Side-chain replacements in a minibinder against a YkyB-like protein

The target is a YkyB-like protein from Bacillota.

Target sequence: MRYLKQNELDLASRYLFLSMAITVIRQDRKHMEQGKFKIKEPYMEMLGKMELEARKERRELRKQMDQMKLQVVESGRNDSFTSFLFLAHGYEEKRNYFNPAIRKKVENILFELMRRSQRSVQHDDQQPKVSNGNGPQE

Starting binder sequence: SNPDIHFENQEDIRIILRFIIRKLEDYERRGRPSSDEMRAVLREVKVLLAKVRKQSNEPNLASAALATELYWRYAAAWRAAQ

Modelled complex:
Amino acid sequence: MRYLKQNELDLASRYLFLSMAITVIRQDRKHMEQGKFKIKEPYMEMLGKMELEARKERRELRKQMDQMKLQVVESGRNDSFTSFLFLAHGYEEKRNYFNPAIRKKVENILFELMRRSQRSVQHDDQQPKVSNGNGPQE
Amino acid sequence: SNPDIHFENQEDIRIILRFIIRKLEDYERRGRPSSDEMRAVLREVKVLLAKVRKQSNEPNLASAALATELYWRYAAAWRAAQ
Repeated sequence: MRYLKQNELDLASRYLFLSMAITVIRQDRKHMEQGKFKIKEPYMEMLGKMELEARKERRELRKQMDQMKLQVVESGRNDSFTSFLFLAHGYEEKRNYFNPAIRKKVENILFELMRRSQRSVQHDDQQPKVSNGNGPQE
Repeated sequence: SNPDIHFENQEDIRIILRFIIRKLEDYERRGRPSSDEMRAVLREVKVLLAKVRKQSNEPNLASAALATELYWRYAAAWRAAQ
């Protein structure tokens, strides 16, 4: 096909916002390490698990994007909007996002990562049969 | 003017509408910011609302109408106070 396909755009979009989520987690871990907390280890452990999950998924997304020769790069930013250029097969598509919408997408990924770290407990309660789950975590 | 906004889904549209409503309500709560601030807020809100209405689908039209009504009330009140 001569255009970027919807599945290519979805894949690159996931990679983009997951990469931002990883940056946010790393920044929050740094700030929390330097902060004045009485007890911070549970929060640091949770953030560490979230980062590990996110990096595993990003590696898989990068492999798929490489196979498709698909890239996404930031093409412009101001206080209200950020634009990205999606590139594949000699074609390009520009998307301009409202910055608070980007923040919400990243926030939703962070919530998803928190839930994934607890998924084995949820699965035990409700699973009629065990799937392989990629359970996952070391 | 501003380029077209990409909306992935209706949540993106709702976020803009909520942002607009919050900006307008914040003006009322805090009283009158400077005239230059108010002019900037009105310009920003007008541009965002136009883009949202252009790209809204049916589920968001009522919220867009509410945000539009609040904008005109606020703009009229501000002009009357000048």

All structures and effects on binding described here are a model's predictions, plausible at best, and none has been measured.

The first variant changes binder glutamate 69 to serine, and computed binding stays about the same. Neither side chain at this position in helix 3 makes steady contact with the target, which probably explains why the charge is dispensable. The starting design remains the incumbent, meaning the best design so far.

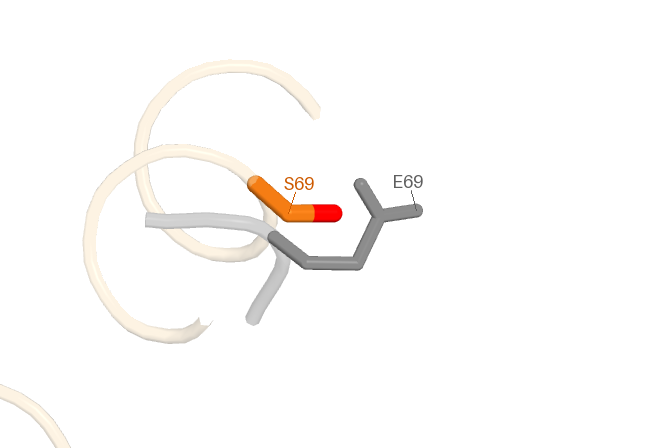
Glutamate 69 to serine, with no target residue near enough to draw; close-ups show the old side chain in gray, the new in orange and target residues in blue. Dashes in these pictures mark polar contacts in a single prediction; the text goes by what most predictions agree on, which may be fewer bonds.

Changing isoleucine 16 to arginine is predicted to diminish binding greatly. In the incumbent, Ile16 of helix 1 rests against target Phe98, whereas the variant cannot be placed reliably on the target. A long, charged side chain is probably a poor fit for this nonpolar contact. Ile16 stays.

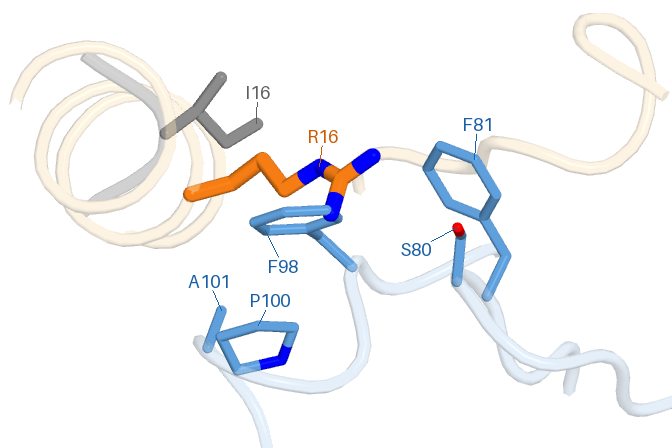
Isoleucine 16 to arginine, overlaid on the incumbent's pose, with target Ser80, Phe81, Phe98, Pro100 and Ala101.

The next variant combines proline 3 to phenylalanine, glutamine 10 to alanine and phenylalanine 19 to histidine, and computed binding goes up. Pro3, in the binder's N-terminal loop, touches target Asn96; Phe3 keeps that contact and also reaches target Phe81. In helix 1, His19 lies against target Phe98 as Phe19 did, and position 10 has no steady contact in either form. The added aromatic packing is a plausible source of the gain, but no replacement is tested separately. All three pass into the new incumbent.

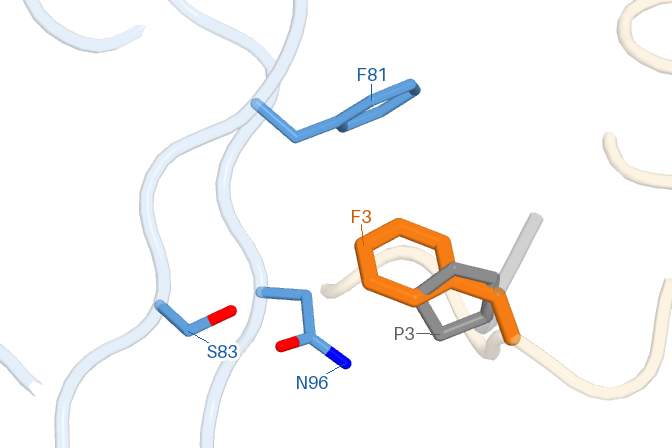
Proline 3 to phenylalanine, with target Phe81, Ser83 and Asn96.

Replacing isoleucine 5 with arginine is strongly disfavored by the calculation. Ile5 projects from the N-terminal loop onto target Phe81, and with arginine there the model finds no dependable arrangement of the complex. The likely cost is trading a compact hydrocarbon for a charged group that needs water or polar partners. The incumbent is unchanged.

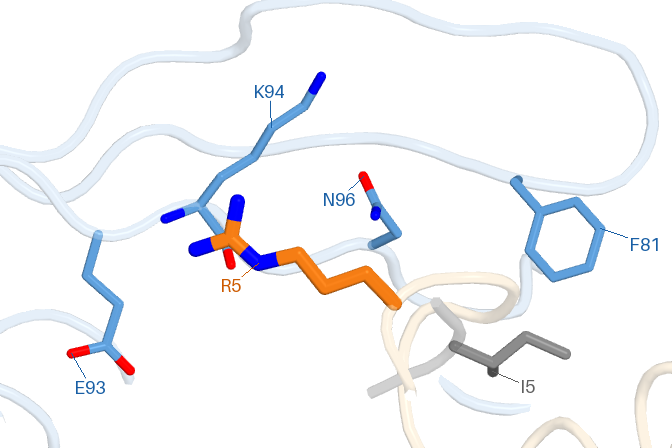
Isoleucine 5 to arginine, overlaid on the incumbent's pose, with target Phe81, Glu93, Lys94 and Asn96.

With phenylalanine 3 to leucine, aspartate 12 to serine and isoleucine 16 to valine together, computed binding goes down sharply. The binder's position becomes uncertain, so only the old contacts can be described. Phe3 covers target Phe81 and Asn96, Asp12 in helix 1 forms a salt bridge with target Lys105, and Ile16 meets target Phe98. Two nonpolar side chains shrink and a charge disappears, any of which could matter. None is kept.

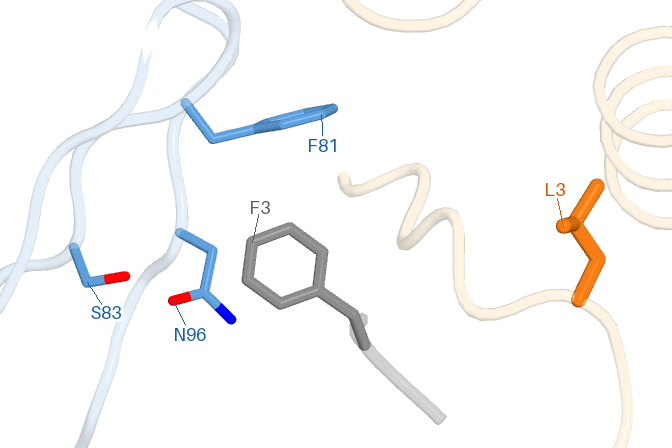
Phenylalanine 3 to leucine, overlaid on the incumbent's pose, with target Phe81, Ser83 and Asn96.

Changing serine 1 to glycine is predicted to boost binding greatly. Neither residue holds a steady contact with the target. Elsewhere, however, binder Tyr71 in helix 3 comes to rest against target Phe81, while binder Leu48 in helix 2 loses touch with that ring. A more flexible chain end might let the binder settle differently, but the contacts do not show how so small a change has so large an effect. This variant becomes the incumbent.

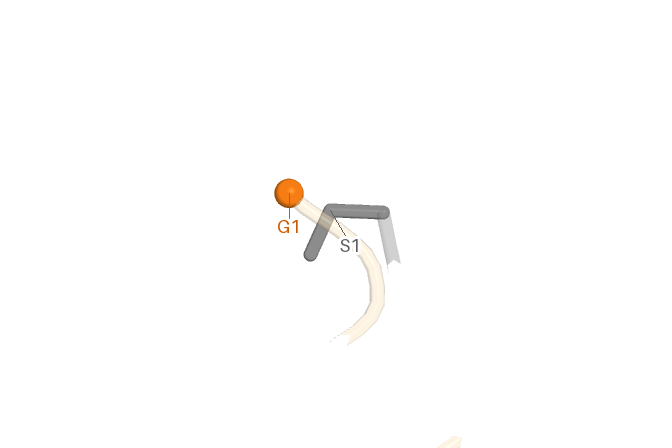
Serine 1 to glycine, with no target residue near enough to draw.

When isoleucine 5 is changed to valine, computed binding goes down steeply. Val5 still touches target Phe81, though with one carbon fewer. Binder His6 gains a hydrogen bond to target Arg95 and binder Glu11 meets target Lys104, while binder Asp12 slips off target Ala101. These shifts suggest that the shorter side chain seats the binder differently, and that nonpolar character alone is insufficient here. Ile5 is retained.

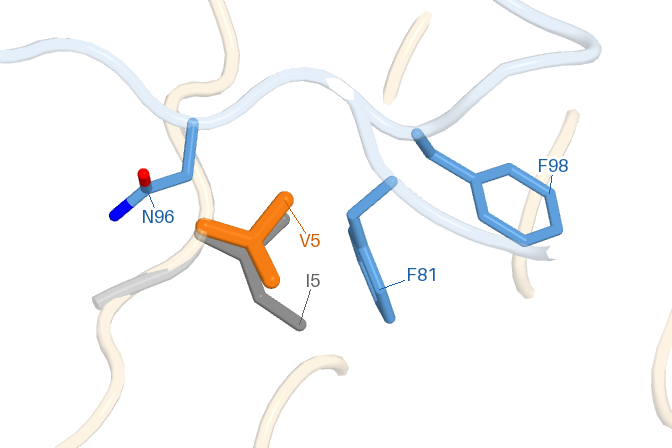
Isoleucine 5 to valine, with target Phe81, Asn96 and Phe98.

A variant carrying aspartate 4 to glutamate, isoleucine 5 to threonine and isoleucine 16 to tyrosine is heavily disfavored by the calculation. Asp4 in the loop makes a backbone hydrogen bond to target Asn96, but Glu4 only grazes that residue, and binder Phe3 loses its contact with it too. Thr5 and Tyr16 still meet target Phe81 and Phe98, respectively. The loop appears to loosen from the target strand. The smaller, more polar threonine is a suspect given the valine result, although the replacements cannot be separated. The incumbent stands.

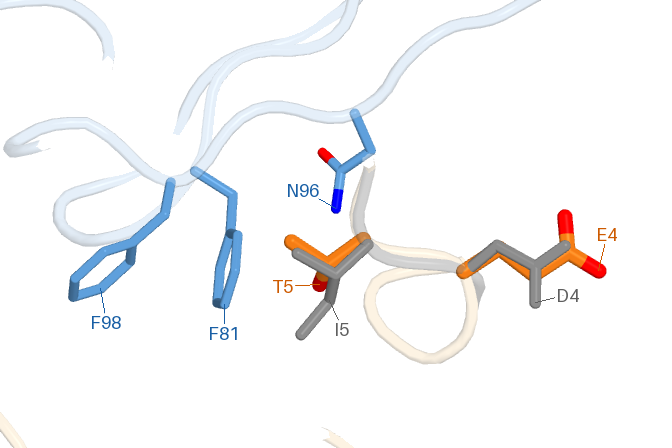
Isoleucine 5 to threonine and aspartate 4 to glutamate, with target Phe81, Asn96 and Phe98.

Histidine 6 to tyrosine is predicted to diminish binding by a wide margin. Like His6, Tyr6 lies in the loop against target Arg95 and Tyr97 and pairs its backbone with that of target Asn96. It even adds a hydrogen bond to Arg95, and binder Glu11 reaches target Lys104. However, binder Glu8 loses its salt bridge with Arg95 and both its hydrogen bond and its packing with Tyr97. The larger ring seems to displace a neighbor whose interactions are worth more than those gained. His6 stays.

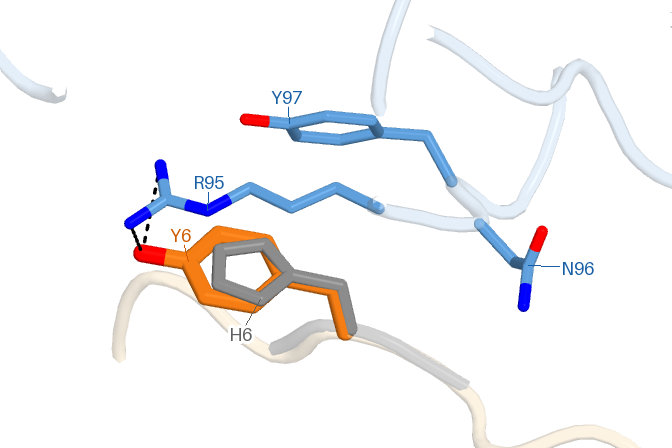
Histidine 6 to tyrosine, with target Arg95, Asn96 and Tyr97.

Aspartate 4 to glutamate, histidine 19 to tryptophan and glutamate 28 to arginine are then combined, and computed binding goes down a long way. Here Glu4 preserves the backbone hydrogen bond to target Asn96, Trp19 lies against target Phe98 as His19 did, and position 28 in helix 1 has no steady contact before or after. Binder His6 gains a hydrogen bond to target Arg95, but binder Tyr71 leaves target Phe81. The bulky tryptophan might shift the helices, though these contacts do not establish a cause. The variant is set aside.

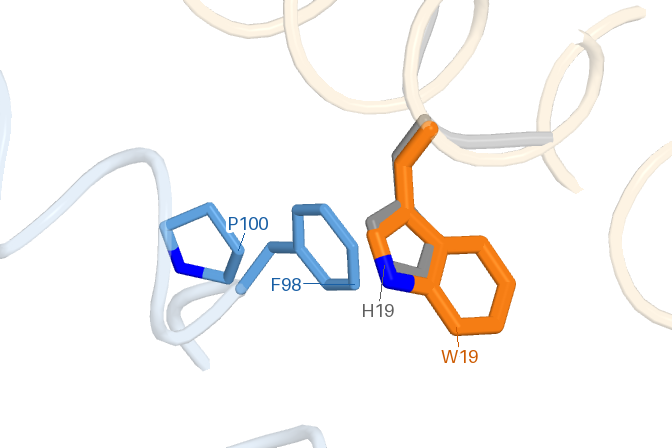
Histidine 19 to tryptophan, with target Phe98 and Pro100.

Changing isoleucine 16 to methionine leaves computed binding essentially level. Met16 keeps the contact with target Phe98 and extends to target Phe81. Binder His6 gains a hydrogen bond to target Arg95, while binder Glu8 comes close to the like-charged target Asp10, which may offset the gains. Position 16 appears to accept a flexible, nonpolar side chain far more readily than arginine. With no clear advantage for methionine, the incumbent keeps Ile16.

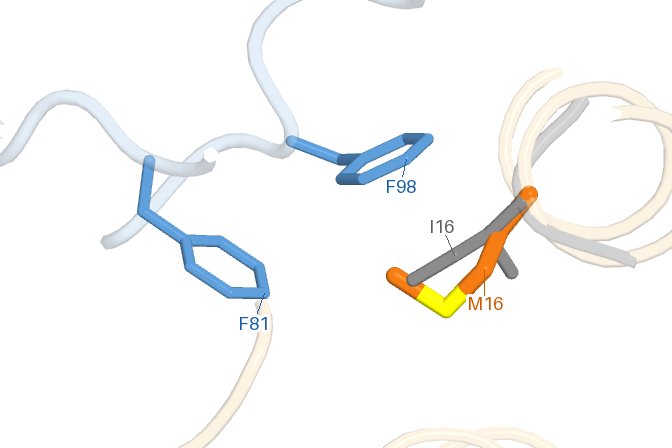
Isoleucine 16 to methionine, with target Phe81 and Phe98.

The combination of phenylalanine 3 to tyrosine, glutamate 8 to phenylalanine and isoleucine 16 to valine is predicted to diminish binding severely. Tyr3 keeps the contacts with target Phe81 and Asn96 and adds a hydrogen bond to target Asn78, and Val16 still meets target Phe98. In the loop, Phe8 spreads across target Ser13, Phe17, Tyr97 and Lys105, but cannot supply the glutamate's salt bridge to target Arg95 or hydrogen bond to Tyr97. Losing those polar links would fit the result with Tyr6, although the other replacements may contribute. None is carried forward.

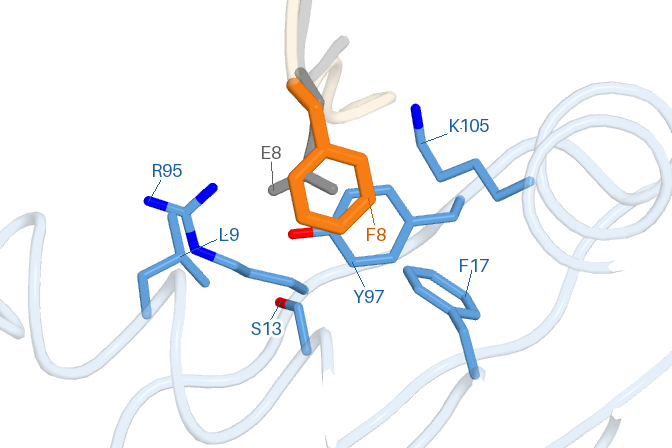
Glutamate 8 to phenylalanine, with target Leu9, Ser13, Phe17, Arg95, Tyr97 and Lys105.

For isoleucine 5 to valine, glutamate 8 to aspartate and isoleucine 16 to glutamate, computed binding goes down drastically. No trustworthy binding geometry emerges. Val5 is already costly alone, the shorter Asp8 may fall short of target Arg95 and Tyr97, and Glu16 brings a charge to the position facing target Phe98. Their individual shares are unknown, and the incumbent remains.

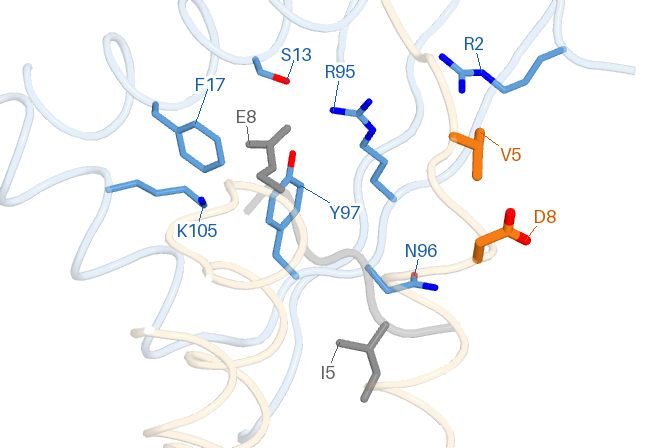
Glutamate 8 to aspartate and isoleucine 5 to valine, overlaid on the incumbent's pose, with target Arg2, Ser13, Phe17, Arg95, Asn96, Tyr97 and Lys105.

Isoleucine 5 to threonine, isoleucine 15 to glutamate and isoleucine 16 to tyrosine are, as a set, strongly disfavored by the calculation. The model cannot settle where this binder sits. In the incumbent, Ile15 of helix 1 nestles among target Phe98, Pro100, Ala101 and Lys104. Glutamate could in principle pair with the lysine, but its surroundings would be largely nonpolar. Since Thr5 and Tyr16 also weaken the nonpolar character facing target Phe81 and Phe98, the loss cannot be assigned to position 15. All three isoleucines stay.

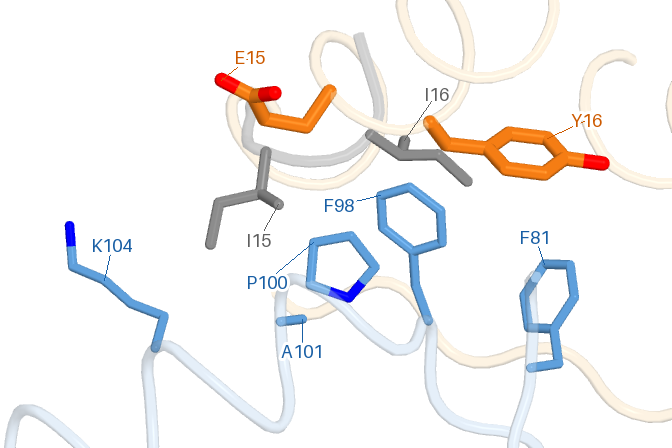
Isoleucine 15 to glutamate and isoleucine 16 to tyrosine, with target Phe81, Phe98, Pro100, Ala101 and Lys104.

Another variant joins histidine 6 to glutamine, glutamate 8 to isoleucine and tyrosine 71 to methionine, and computed binding goes down substantially. The predicted complex is too uncertain to give new contacts. The replacements remove the His6 ring and the Glu8 carboxylate from beside target Arg95 and Tyr97. They also remove Tyr71, which hydrogen-bonds to target Ser80 and leans on target Phe81. Disturbing both regions probably leaves too little to hold the binder, and the variant is not adopted.

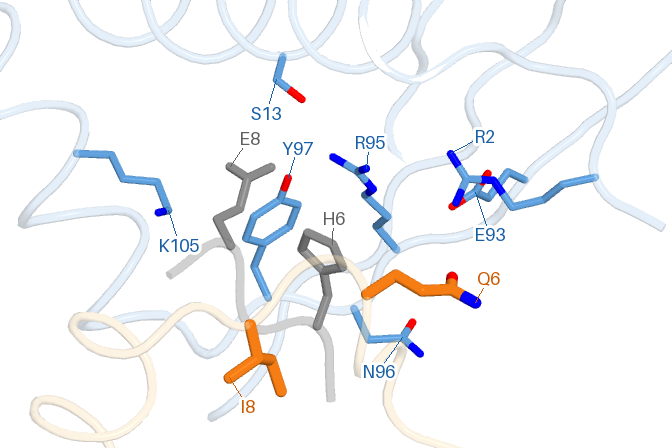
Glutamate 8 to isoleucine and histidine 6 to glutamine, overlaid on the incumbent's pose, with target Arg2, Ser13, Glu93, Arg95, Asn96, Tyr97 and Lys105.

Changing isoleucine 5 to leucine is predicted to diminish binding greatly. Leu5 touches target Tyr97 and Phe98 as well as Phe81, and binder His6 gains a hydrogen bond to target Arg95, so the contacts alone do not explain the loss. Leucine matches isoleucine in size but branches farther from the backbone. Taken with the valine and arginine results, this suggests that the site depends on isoleucine's particular size and shape. Ile5 is kept.

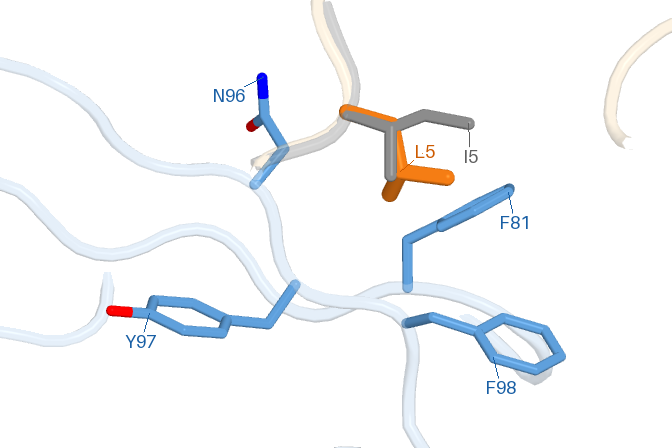
Isoleucine 5 to leucine, with target Phe81, Asn96, Tyr97 and Phe98.

The best design overall is the incumbent carrying Gly1, Phe3, Ala10 and His19. Its computed binding is far above that of the starting design, and its interface is predicted with confidence.

Final binder sequence: GNFDIHFENAEDIRIILRHIIRKLEDYERRGRPSSDEMRAVLREVKVLLAKVRKQSNEPNLASAALATELYWRYAAAWRAAQ

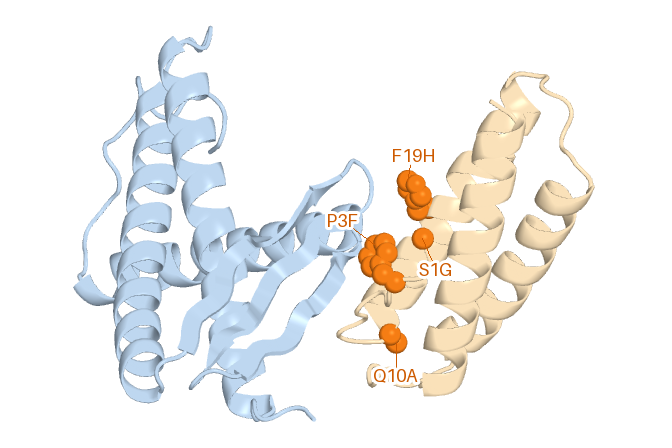
The whole final complex, with the target in pale blue, the binder in pale orange and side chains that differ from the start as orange spheres.

The predictions favor a binder that covers target Phe81 and Phe98 with closely fitting, largely nonpolar side chains. Phe81 is met by binder Phe3, Ile5, Tyr71 and Trp72, with Tyr71 also hydrogen-bonding to target Ser80. Phe98 is met by binder Ile15, Ile16 and His19. Position 5 favors isoleucine over even valine or leucine, position 16 accepts isoleucine or methionine, and arginine is disfavored at both. Support for the particular residues at positions 3, 15, 19 and 71 is less direct, since they change only in combinations.

Beside these nonpolar contacts, the calculation favors keeping the backbone hydrogen bonds from binder Asp4 and His6 to target Asn96, and the acidic side chains that link binder Glu8 to target Arg95 and Tyr97 and binder Asp12 to target Lys105. Histidine is preferred to tyrosine at position 6, and glycine to serine at position 1, the latter for unclear reasons. The changes to avoid, on these predictions, are those that put charge against the two target phenylalanines, alter the shape at position 5, or add contacts at the expense of the polar links made by Glu8.